# Fitting a nanobody to an aromatic bacterial surface

How can a binder cover exposed aromatic rings while satisfying the polar groups among them? That was the problem posed by a largely helical site on an aggregation promoting factor-like surface protein from Lactobacillaceae. Tyrosines, a phenylalanine and a tryptophan shared the surface with an arginine, a serine and asparagines, whose polar groups need partners when they give up water.

The target sequence was: MNYTPKTTTTSSYSSTATGSEASAKAWIASKESGGSYSARNGQYVGKYQLSSSYLNGDYSAANQERVADNYVKSRYGSWSAAKSFWQANGWY

The starting binder, a 116-residue nanobody, was: QVQLQESGGGLVQPGGSLRLSCAASGDTSSLEFYGWYRQSPGKQRELVATIDDGGNAAHVYSVKGRFTISRENAKNAWYLQMNSLKPEDTGVYYCHAVDYNFDQSWGQGTQVTVSS

The two are predicted to dock like this:
């Protein structure tokens, strides 16, 4: 049984992905975890199945969203590019 | 600070081959992701191929089977072997690297022109 966490002023994050970028992001999340922030496969954790080392001990949904956006932007430039990469290679 | 420099571009006939090289200098110890982008005239820069520290290489659909990325273990060079070149492969090719903090480094670009 979970209770609703209190709002804090310093830990919130909203992704900047909109439109087709948000759709591509959701598509990848579905493929990687079914959209679950609590998914775990070895060192890969959360909604986007990124290495736990990138989360630096903060497994919150806000940090998962932040790290995923930064990971994709730096490597692929966009979520649409990351989706295309995933479709070609089966991973991202 | 990491500096990247491409070489190996040039003019080639359709069906020809070129090999691009990226030389990295500075403190490369934190790099973990290496790649090539290209920019065709009038278009946005697009990803071509990537390789990570584990040697996991990947290529976008338009170049799969024709281009092969590879890298040196010392994190100081990676390559793009381009075979069966087509006019649509014409563009400026940039090498690219990402460190563990998601900071990006870019080369200045090398021109590849595929024309009969």
């Amino acid at each position: 049984m979970n209770y609703t966490p209190k709002t804090t002023t310093t830990s919130s994050y909203s992704s900047t992905a909109t439109g087709s970028e948000a759709s591509a992001k959701a598509w990848i999340a579905s493929k990687e975890s079914g959209g679950s922030y609590s998914a775990r496969n070895g060192q890969y954790v959360g909604k986007y199945q990124l290495s736990s080392s990138y989360l630096n001990g903060d497994y919150s949904a806000a940090n998962q969203e932040r790290v995923a956006d930064n990971y994709v932007k730096s490597r692929y430039g966009s979520w649409s590019a990351a989706k295309s990469f995933w479709q070609a290679n089966g991973w991202y | 600070q990491v500096q990247l420099q491409e070489s190996g571009g040039g003019l080639v006939q359709p069906g020809g081959s070129l090999r691009l090289s990226c030389a990295a200098s500075g403190d490369t110890s934190s790099l973990e992701f290496y790649g090539w982008y290209r920019q065709s005239p009038g278009k946005q820069r697009e990803l071509v191929a990537t390789i990570d520290d584990g040697g996991n290489a990947a290529h976008v659909y338009s170049v799969k089977g024709r281009f092969t990325i590879s890298r040196e273990n010392a994190k100081n060079a990676w390559y793009l072997q381009m075979n069966s070149l087509k006019p649509e492969d014409t563009g400026v090719y940039y090498c690219h690297a990402v460190d563990y903090n998601f900071d990006q480094s870019w080369g200045q670009g090398t021109q590849v022109t595929v024309s009969s």

All structures and binding effects here were computed, and none was tested experimentally. Residues were numbered sequentially along each chain, without an antibody numbering scheme. Each design was made from the best one so far, called the parent, and compared with it.

## 1. p.Val98Glu

For binding to the target, p.Val98Glu was predicted to be strongly detrimental. In the parent, Val98 of CDR3, the third binding loop, rested against target Ser74 and Arg75. With glutamate, the binder could not be placed reliably. A nearby arginine might seem to invite an acid, but burying a carboxylate probably cost more than any pairing returned.

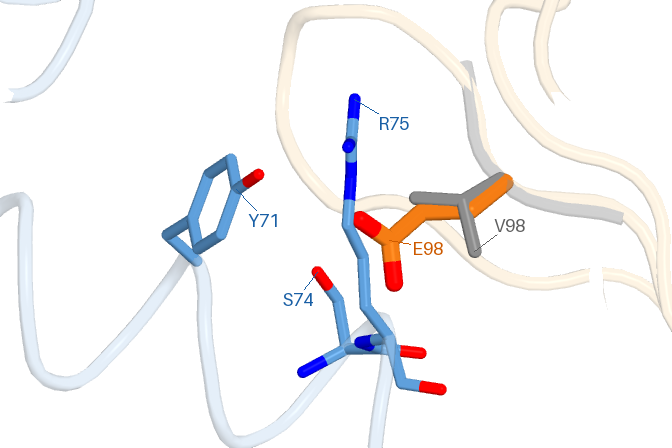
p.Val98Glu is overlaid on the parent's pose near target Ser74 and Arg75, with the old side chain gray, the new one orange and target residues blue. Only one of the repeated predictions is pictured each time, with dashes for its possible hydrogen bonds; the text counts only contacts that most of the models share.

## 2. p.Ala58Leu

Given p.Ala58Leu, predicted binding dropped sharply. The methyl group of Ala58, in CDR2, had nestled against target Phe85, Asn89 and Trp91. The leucine design gave no dependable binding geometry, suggesting that its larger side chain lacked room, however hydrophobic the neighboring rings.

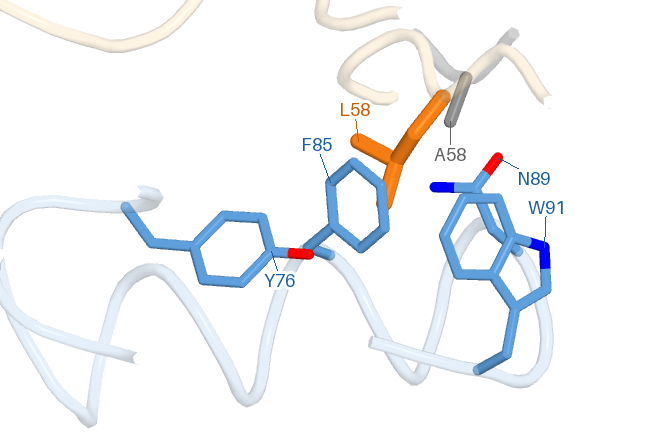
p.Ala58Leu is overlaid on the parent's pose beside target Phe85, Asn89 and Trp91.

## 3. p.Phe33Ala/p.Asn56Leu

For p.Phe33Ala/p.Asn56Leu, the prediction was binding much weakened relative to the parent. In CDR1, Phe33 had lain against target Arg75 and Tyr76, whereas alanine reached only Arg75. In CDR2, Leu56 kept the asparagine's contact with target Trp91. Target Arg75 also traded its salt bridge with binder Glu32 for a hydrogen bond with binder Thr50. Lost aromatic packing was a plausible cause, though neither substitution was tested alone.

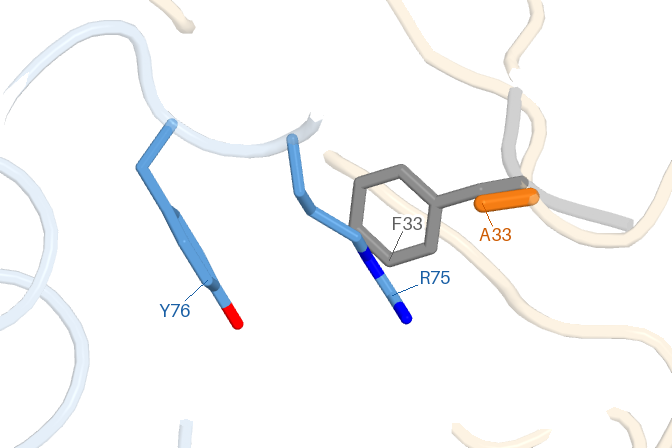
p.Phe33Ala is shown with target Arg75 and Tyr76.

## 4. p.Phe33Trp/p.Phe102Asp

Carrying p.Phe33Trp/p.Phe102Asp, the binder was expected to attach far less firmly. Phe102 of CDR3 had spanned target Tyr54, Val67, Asn70 and Tyr71. Aspartate offered that largely nonpolar patch a short, charged side chain, while tryptophan added bulk at binder position 33. No trustworthy complex emerged, and either change could have been responsible.

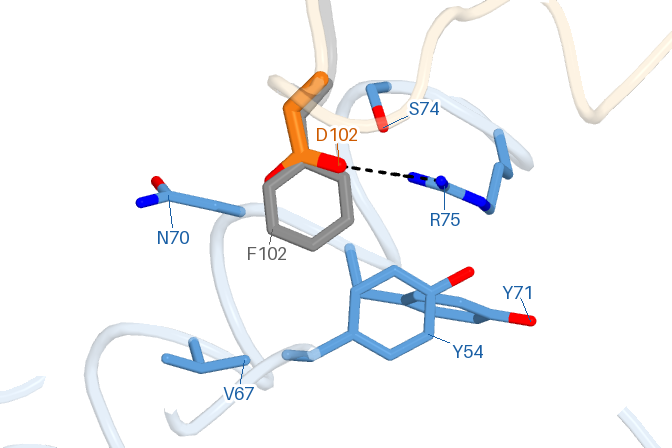
p.Phe102Asp is shown among target Tyr54, Val67, Asn70 and Tyr71.

## 5. p.Thr50Ile/p.Ala58Glu

The prediction classed p.Thr50Ile/p.Ala58Glu as strongly affinity-reducing. Both original CDR2 residues had touched target Phe85, and the new design found no convincing placement. Glutamate may have crowded position 58 and pressed a charge against aromatic rings, although losing the threonine hydroxyl could also have mattered.

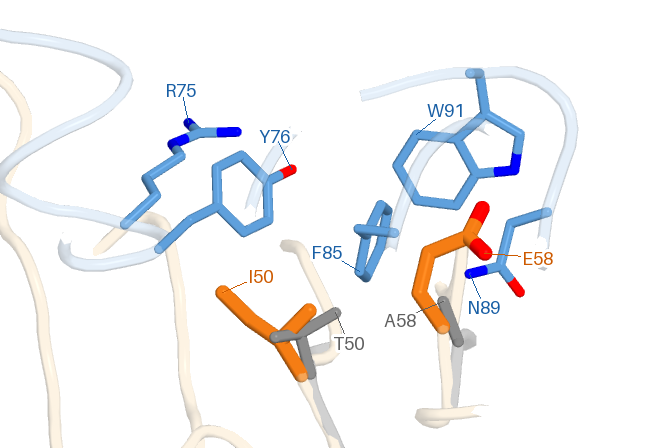
p.Thr50Ile/p.Ala58Glu is overlaid on the parent's pose near target Arg75, Phe85 and Trp91.

## 6. p.Val98Gln

The p.Val98Gln substitution severely compromised predicted affinity. As with glutamate, valine's fit against target Ser74 and Arg75 gave way to an uncertain complex. Since glutamine is neutral, charge alone could not explain both results. The position seemed to prefer something compact and nonpolar.

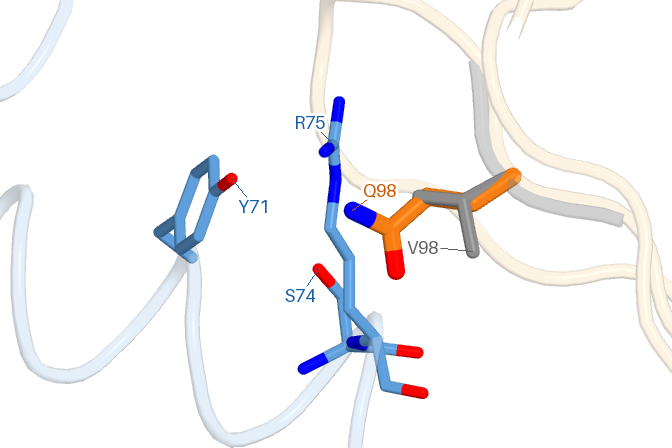
p.Val98Gln is overlaid on the parent's pose beside target Tyr71, Ser74 and Arg75.

## 7. p.Phe102Leu

For target binding, p.Phe102Leu was computed to be detrimental. Leucine still met target Tyr54, Asn70 and Tyr71, and its backbone hydrogen-bonded to Ser74, but it no longer reached Val67. Elsewhere, binder Glu32 lost its salt bridge, and binder Phe33 exchanged target Tyr76 for Tyr71. A smaller aliphatic group apparently replaced the ring only in part.

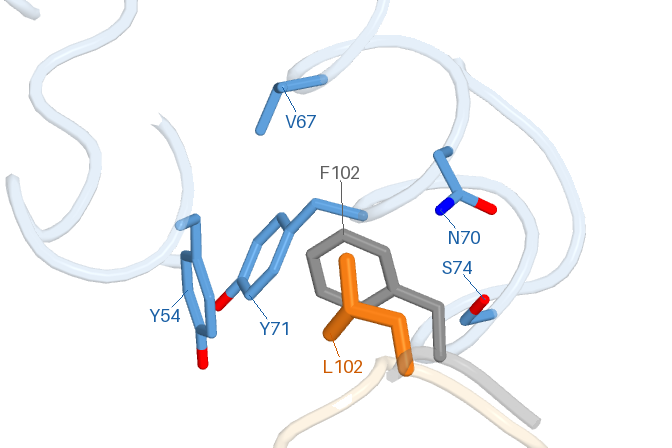
p.Phe102Leu is shown with target Tyr54, Val67, Tyr71 and Ser74.

## 8. p.Phe102Lys

With p.Phe102Lys, modeled binding fell steeply. A flexible, charged chain replaced the ring that had covered the patch around target Tyr54 and Val67, and the binder's position became uncertain. Together with the leucine result, this suggested a need for broad nonpolar coverage.

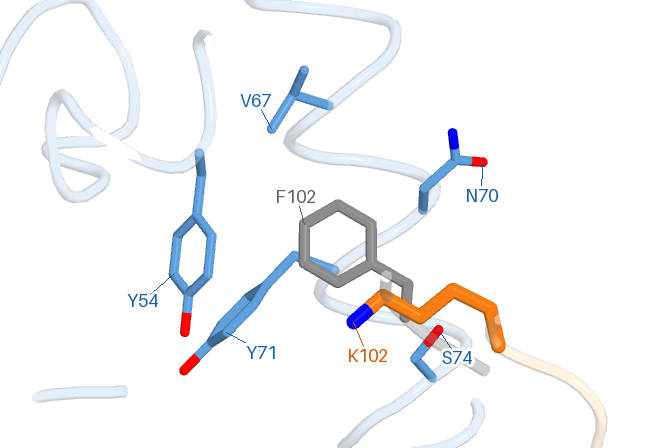
p.Phe102Lys is shown near target Tyr54, Val67, Asn70 and Tyr71.

## 9. p.Phe33Ser/p.Val98Ile

The computed verdict on p.Phe33Ser/p.Val98Ile was much weaker binding than the parent's. Ser33 hydrogen-bonded to target Arg75 but gave up the ring's packing against Arg75 and Tyr76. Ile98 retained valine's partners, yet binder His96 lost its hydrogen bond to the target Ser74 backbone, and binder Glu32 its salt bridge. The new polar contact apparently could not repay these losses, which could have stemmed from either substitution.

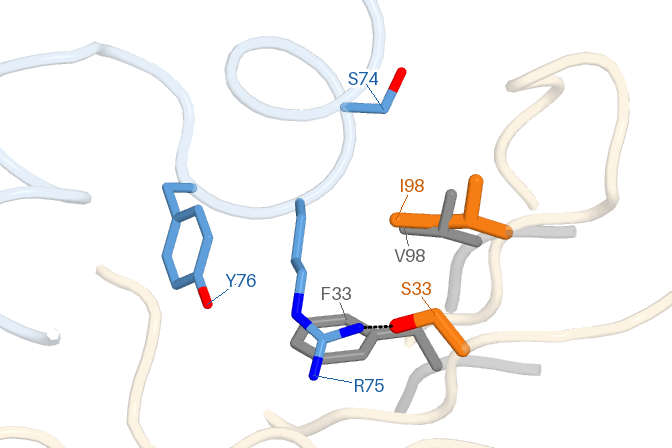
p.Phe33Ser/p.Val98Ile is shown with target Ser74, Arg75 and Tyr76.

## 10. p.Ala57Thr/p.Tyr100Arg

Carrying p.Ala57Thr/p.Tyr100Arg, the binder was predicted to attach more firmly, and this design became the parent. In CDR2, Thr57 only grazed target Trp91, as alanine had. In CDR3, Tyr100 had brushed target Tyr54, while arginine made no lasting contact. Among other shifts, binder Val60 replaced Thr50 against target Phe85, and target Arg75 gained a hydrogen bond to binder Thr50 but lost its salt bridge. These exchanges did not clearly explain the gain.

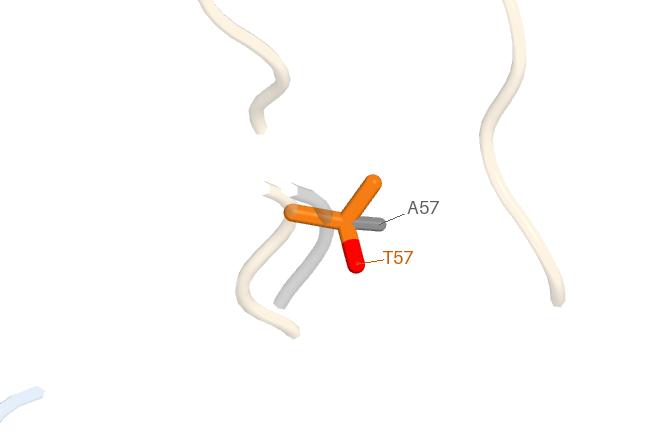
p.Ala57Thr is shown with no target residue close enough to draw.

## 11. p.Ala58Gly

The prediction classed p.Ala58Gly as affinity-enhancing, and it was carried forward into the parent. Glycine only skimmed target Phe85, Asn89 and Trp91, where alanine had packed. However, binder Phe33 left target Tyr71 for Tyr76 and Trp91, and binder Glu32 recovered its salt bridge with target Arg75, although binder Tyr37 and Thr50 gave up hydrogen bonds. Removing a methyl may have let the wider interface settle, consistent with leucine's poor showing here.

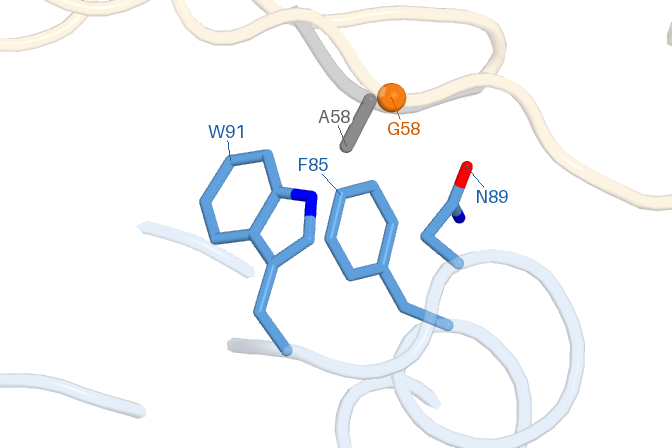
p.Ala58Gly is shown beside target Phe85, Asn89 and Trp91.

## 12. p.Ser30Asp

The p.Ser30Asp substitution left predicted affinity about the same, and the parent was retained. Neither residue at this CDR1 position engaged the target consistently, so the added charge probably stayed in water.

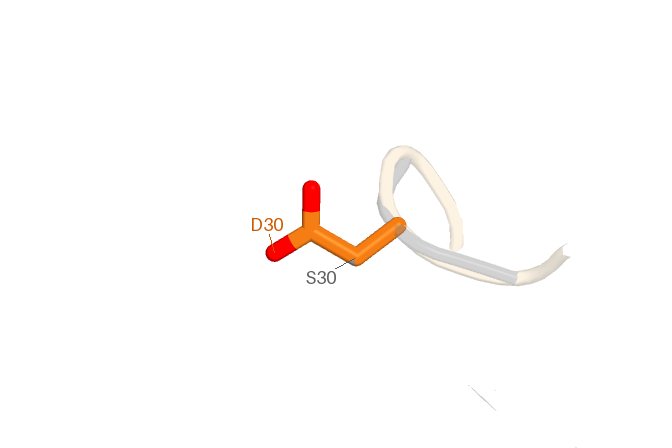
p.Ser30Asp is shown with no target residue within drawing range.

## 13. p.Phe33Pro/p.Thr50Leu/p.Phe102Trp/p.Gln104Lys

For binding, p.Phe33Pro/p.Thr50Leu/p.Phe102Trp/p.Gln104Lys was predicted to be highly detrimental. Leu50 reached beyond target Phe85 to Arg75, Tyr76 and Trp91, and Lys104 in CDR3 hydrogen-bonded to target Ser74. But Pro33 lost target Tyr76 and Trp91, Trp102 missed target Val67, and binder Glu32 lost its salt bridge. The added contacts seemingly could not offset the disturbed ones, though no single cause was isolated.

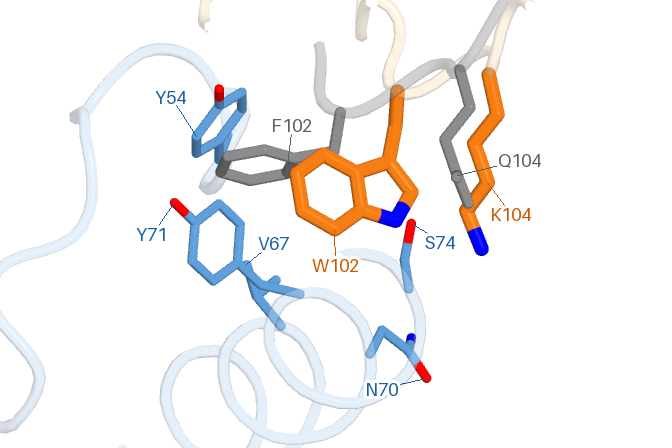
p.Phe102Trp/p.Gln104Lys is shown near target Tyr54, Val67 and Ser74, with the parent overlaid on the new pose.

## 14. p.Glu32Asp

Given p.Glu32Asp, predicted binding stayed roughly level, and the parent kept glutamate. The shorter CDR1 acid preserved both the hydrogen bond to target Tyr54 and the salt bridge with target Arg75, suggesting some tolerance in reach.

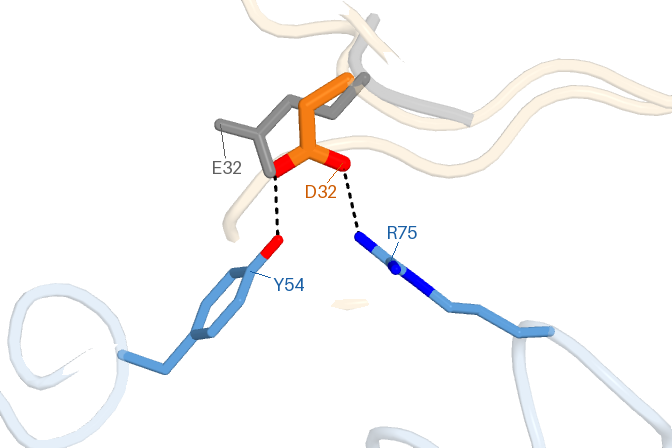
p.Glu32Asp is shown with target Tyr54 and Arg75.

## 15. p.Glu32Ile/p.Gly58His/p.His59Gln/p.Val98Gln

For p.Glu32Ile/p.Gly58His/p.His59Gln/p.Val98Gln, computed binding was greatly weakened relative to the parent. No reliable arrangement emerged, so the fate of the backbone hydrogen bond from binder position 59 to target Asn89 was unknown. Gln98 had already been damaging alone in an earlier parent. Removing the acid at position 32 and enlarging position 58 may have compounded the harm.

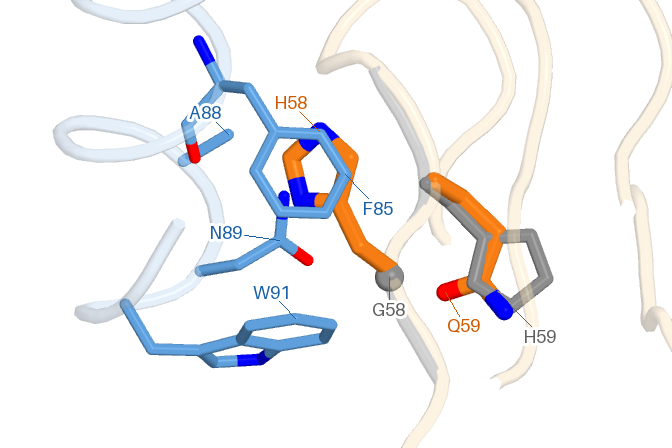
p.Gly58His/p.His59Gln is overlaid on the parent's pose near target Phe85, Asn89 and Trp91.

## 16. p.Gly58Phe/p.His59Phe/p.His96Arg/p.Arg100Met

With p.Gly58Phe/p.His59Phe/p.His96Arg/p.Arg100Met, the binder was expected to hold less firmly. It shifted on the target, with Phe58 meeting target Tyr76 and Phe85, Met100 meeting target Tyr54, and Arg96 keeping the hydrogen bond to the target Ser74 backbone. Meanwhile, binder position 59 lost its bond to target Asn89, binder Phe33 left target Tyr76 and Trp91, and binder Glu32 lost its salt bridge. Bulk at position 58 may have been accommodated only by displacing the interface, though the other substitutions could have contributed.

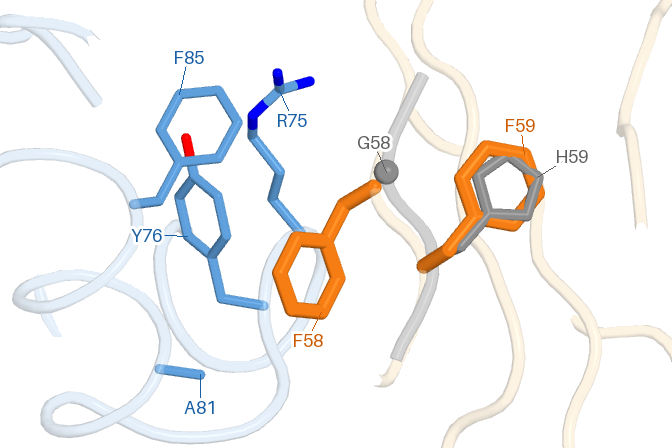
p.Gly58Phe/p.His59Phe is shown near target Tyr76 and Phe85, with the parent overlaid on the new pose.

## 17. p.Phe33Leu/p.Asn56Lys/p.Val98Glu/p.Phe102Met

The combination p.Phe33Leu/p.Asn56Lys/p.Val98Glu/p.Phe102Met was modeled as strongly affinity-reducing. Lys56 stayed against target Trp91, and Glu98 formed a salt bridge with target Arg75, but binder Glu32 and His96 lost their polar links. Leu33 retained only target Arg75, and Met102 only target Tyr54. A new ion pair was apparently poor compensation for such widespread losses.

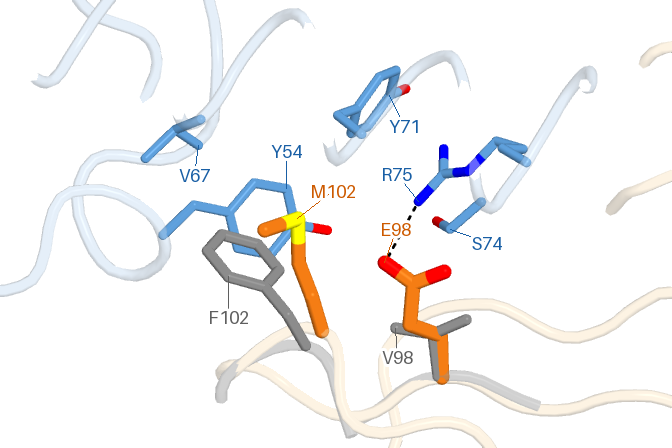
p.Val98Glu/p.Phe102Met is shown near target Tyr54, Tyr71 and Arg75, with the parent overlaid on the new pose.

## 18. p.Arg100Phe/p.Phe102Ile

The p.Arg100Phe/p.Phe102Ile pair badly compromised predicted affinity. Phe100 made only glancing contact with target Tyr54, as arginine did in this parent. Ile102 kept target Tyr54 but lost Val67, Asn70 and Tyr71, and binder Asn56 and Thr57 let go of target Trp91. A ring at position 100 did not appear to stand in for one at 102.

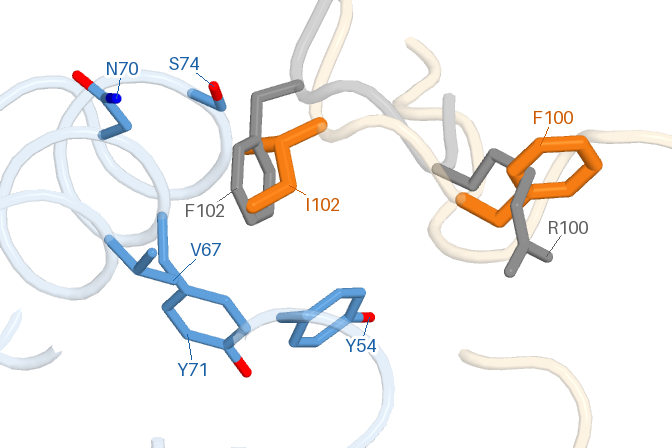
p.Arg100Phe/p.Phe102Ile is shown with target Tyr54, Val67, Asn70 and Tyr71.

## 19. p.Ser30Asp/p.Asp52Glu/p.Asn56Arg/p.Gln104Val

For binding to the target, p.Ser30Asp/p.Asp52Glu/p.Asn56Arg/p.Gln104Val was predicted to be beneficial, and all four substitutions were kept. In CDR2, Asp52 had lacked a stable target partner. The longer Glu52 lay against target Trp91 and took over the salt bridge with target Arg75 from binder Glu32, while binder Phe33 lost touch with Trp91. Arg56 and Val104 preserved contacts with target Trp91 and Ser74, respectively, and Asp30, neutral alone, remained unengaged. Glutamate's extra reach was an attractive explanation, but it was not tested separately.

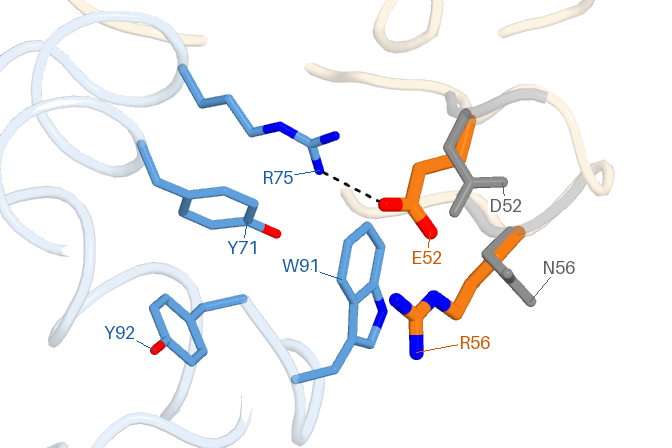
p.Asp52Glu/p.Asn56Arg is shown with target Tyr71, Arg75, Trp91 and Tyr92.

## What this target asked of a binder

Design 19 was the best overall, with a confidently modeled interface and far better predicted binding than the starting nanobody. It combined the substitutions of designs 10, 11 and 19.

Its sequence was: QVQLQESGGGLVQPGGSLRLSCAASGDTSDLEFYGWYRQSPGKQRELVATIEDGGRTGHVYSVKGRFTISRENAKNAWYLQMNSLKPEDTGVYYCHAVDRNFDVSWGQGTQVTVSS

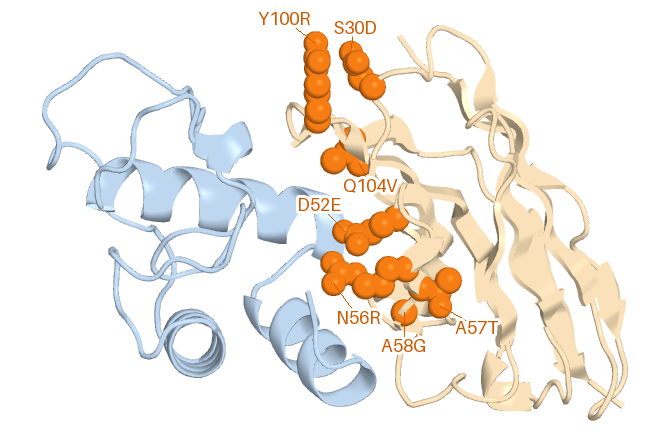
The final complex is shown with the target pale blue, the binder pale orange and side chains that differ from the start as orange spheres.

The predictions favored phenylalanine at binder position 102, covering target Tyr54, Val67, Asn70 and Tyr71, and compact valine at 98, against target Ser74 and Arg75. They also favored keeping binder Phe33 against target Arg75 and Tyr76, although it was never changed alone. At binder position 58, glycine fared best.

Around this core, the best model paired binder Glu52 with target Arg75 and binder Glu32 with target Tyr54. Binder His96 and the unvaried framework residues Tyr37 and Lys64 hydrogen-bonded to the target backbone. The predictions argued against bulk at binder position 58, long polar side chains at 98, and giving up either phenylalanine, even when a new hydrogen bond or salt bridge came in exchange.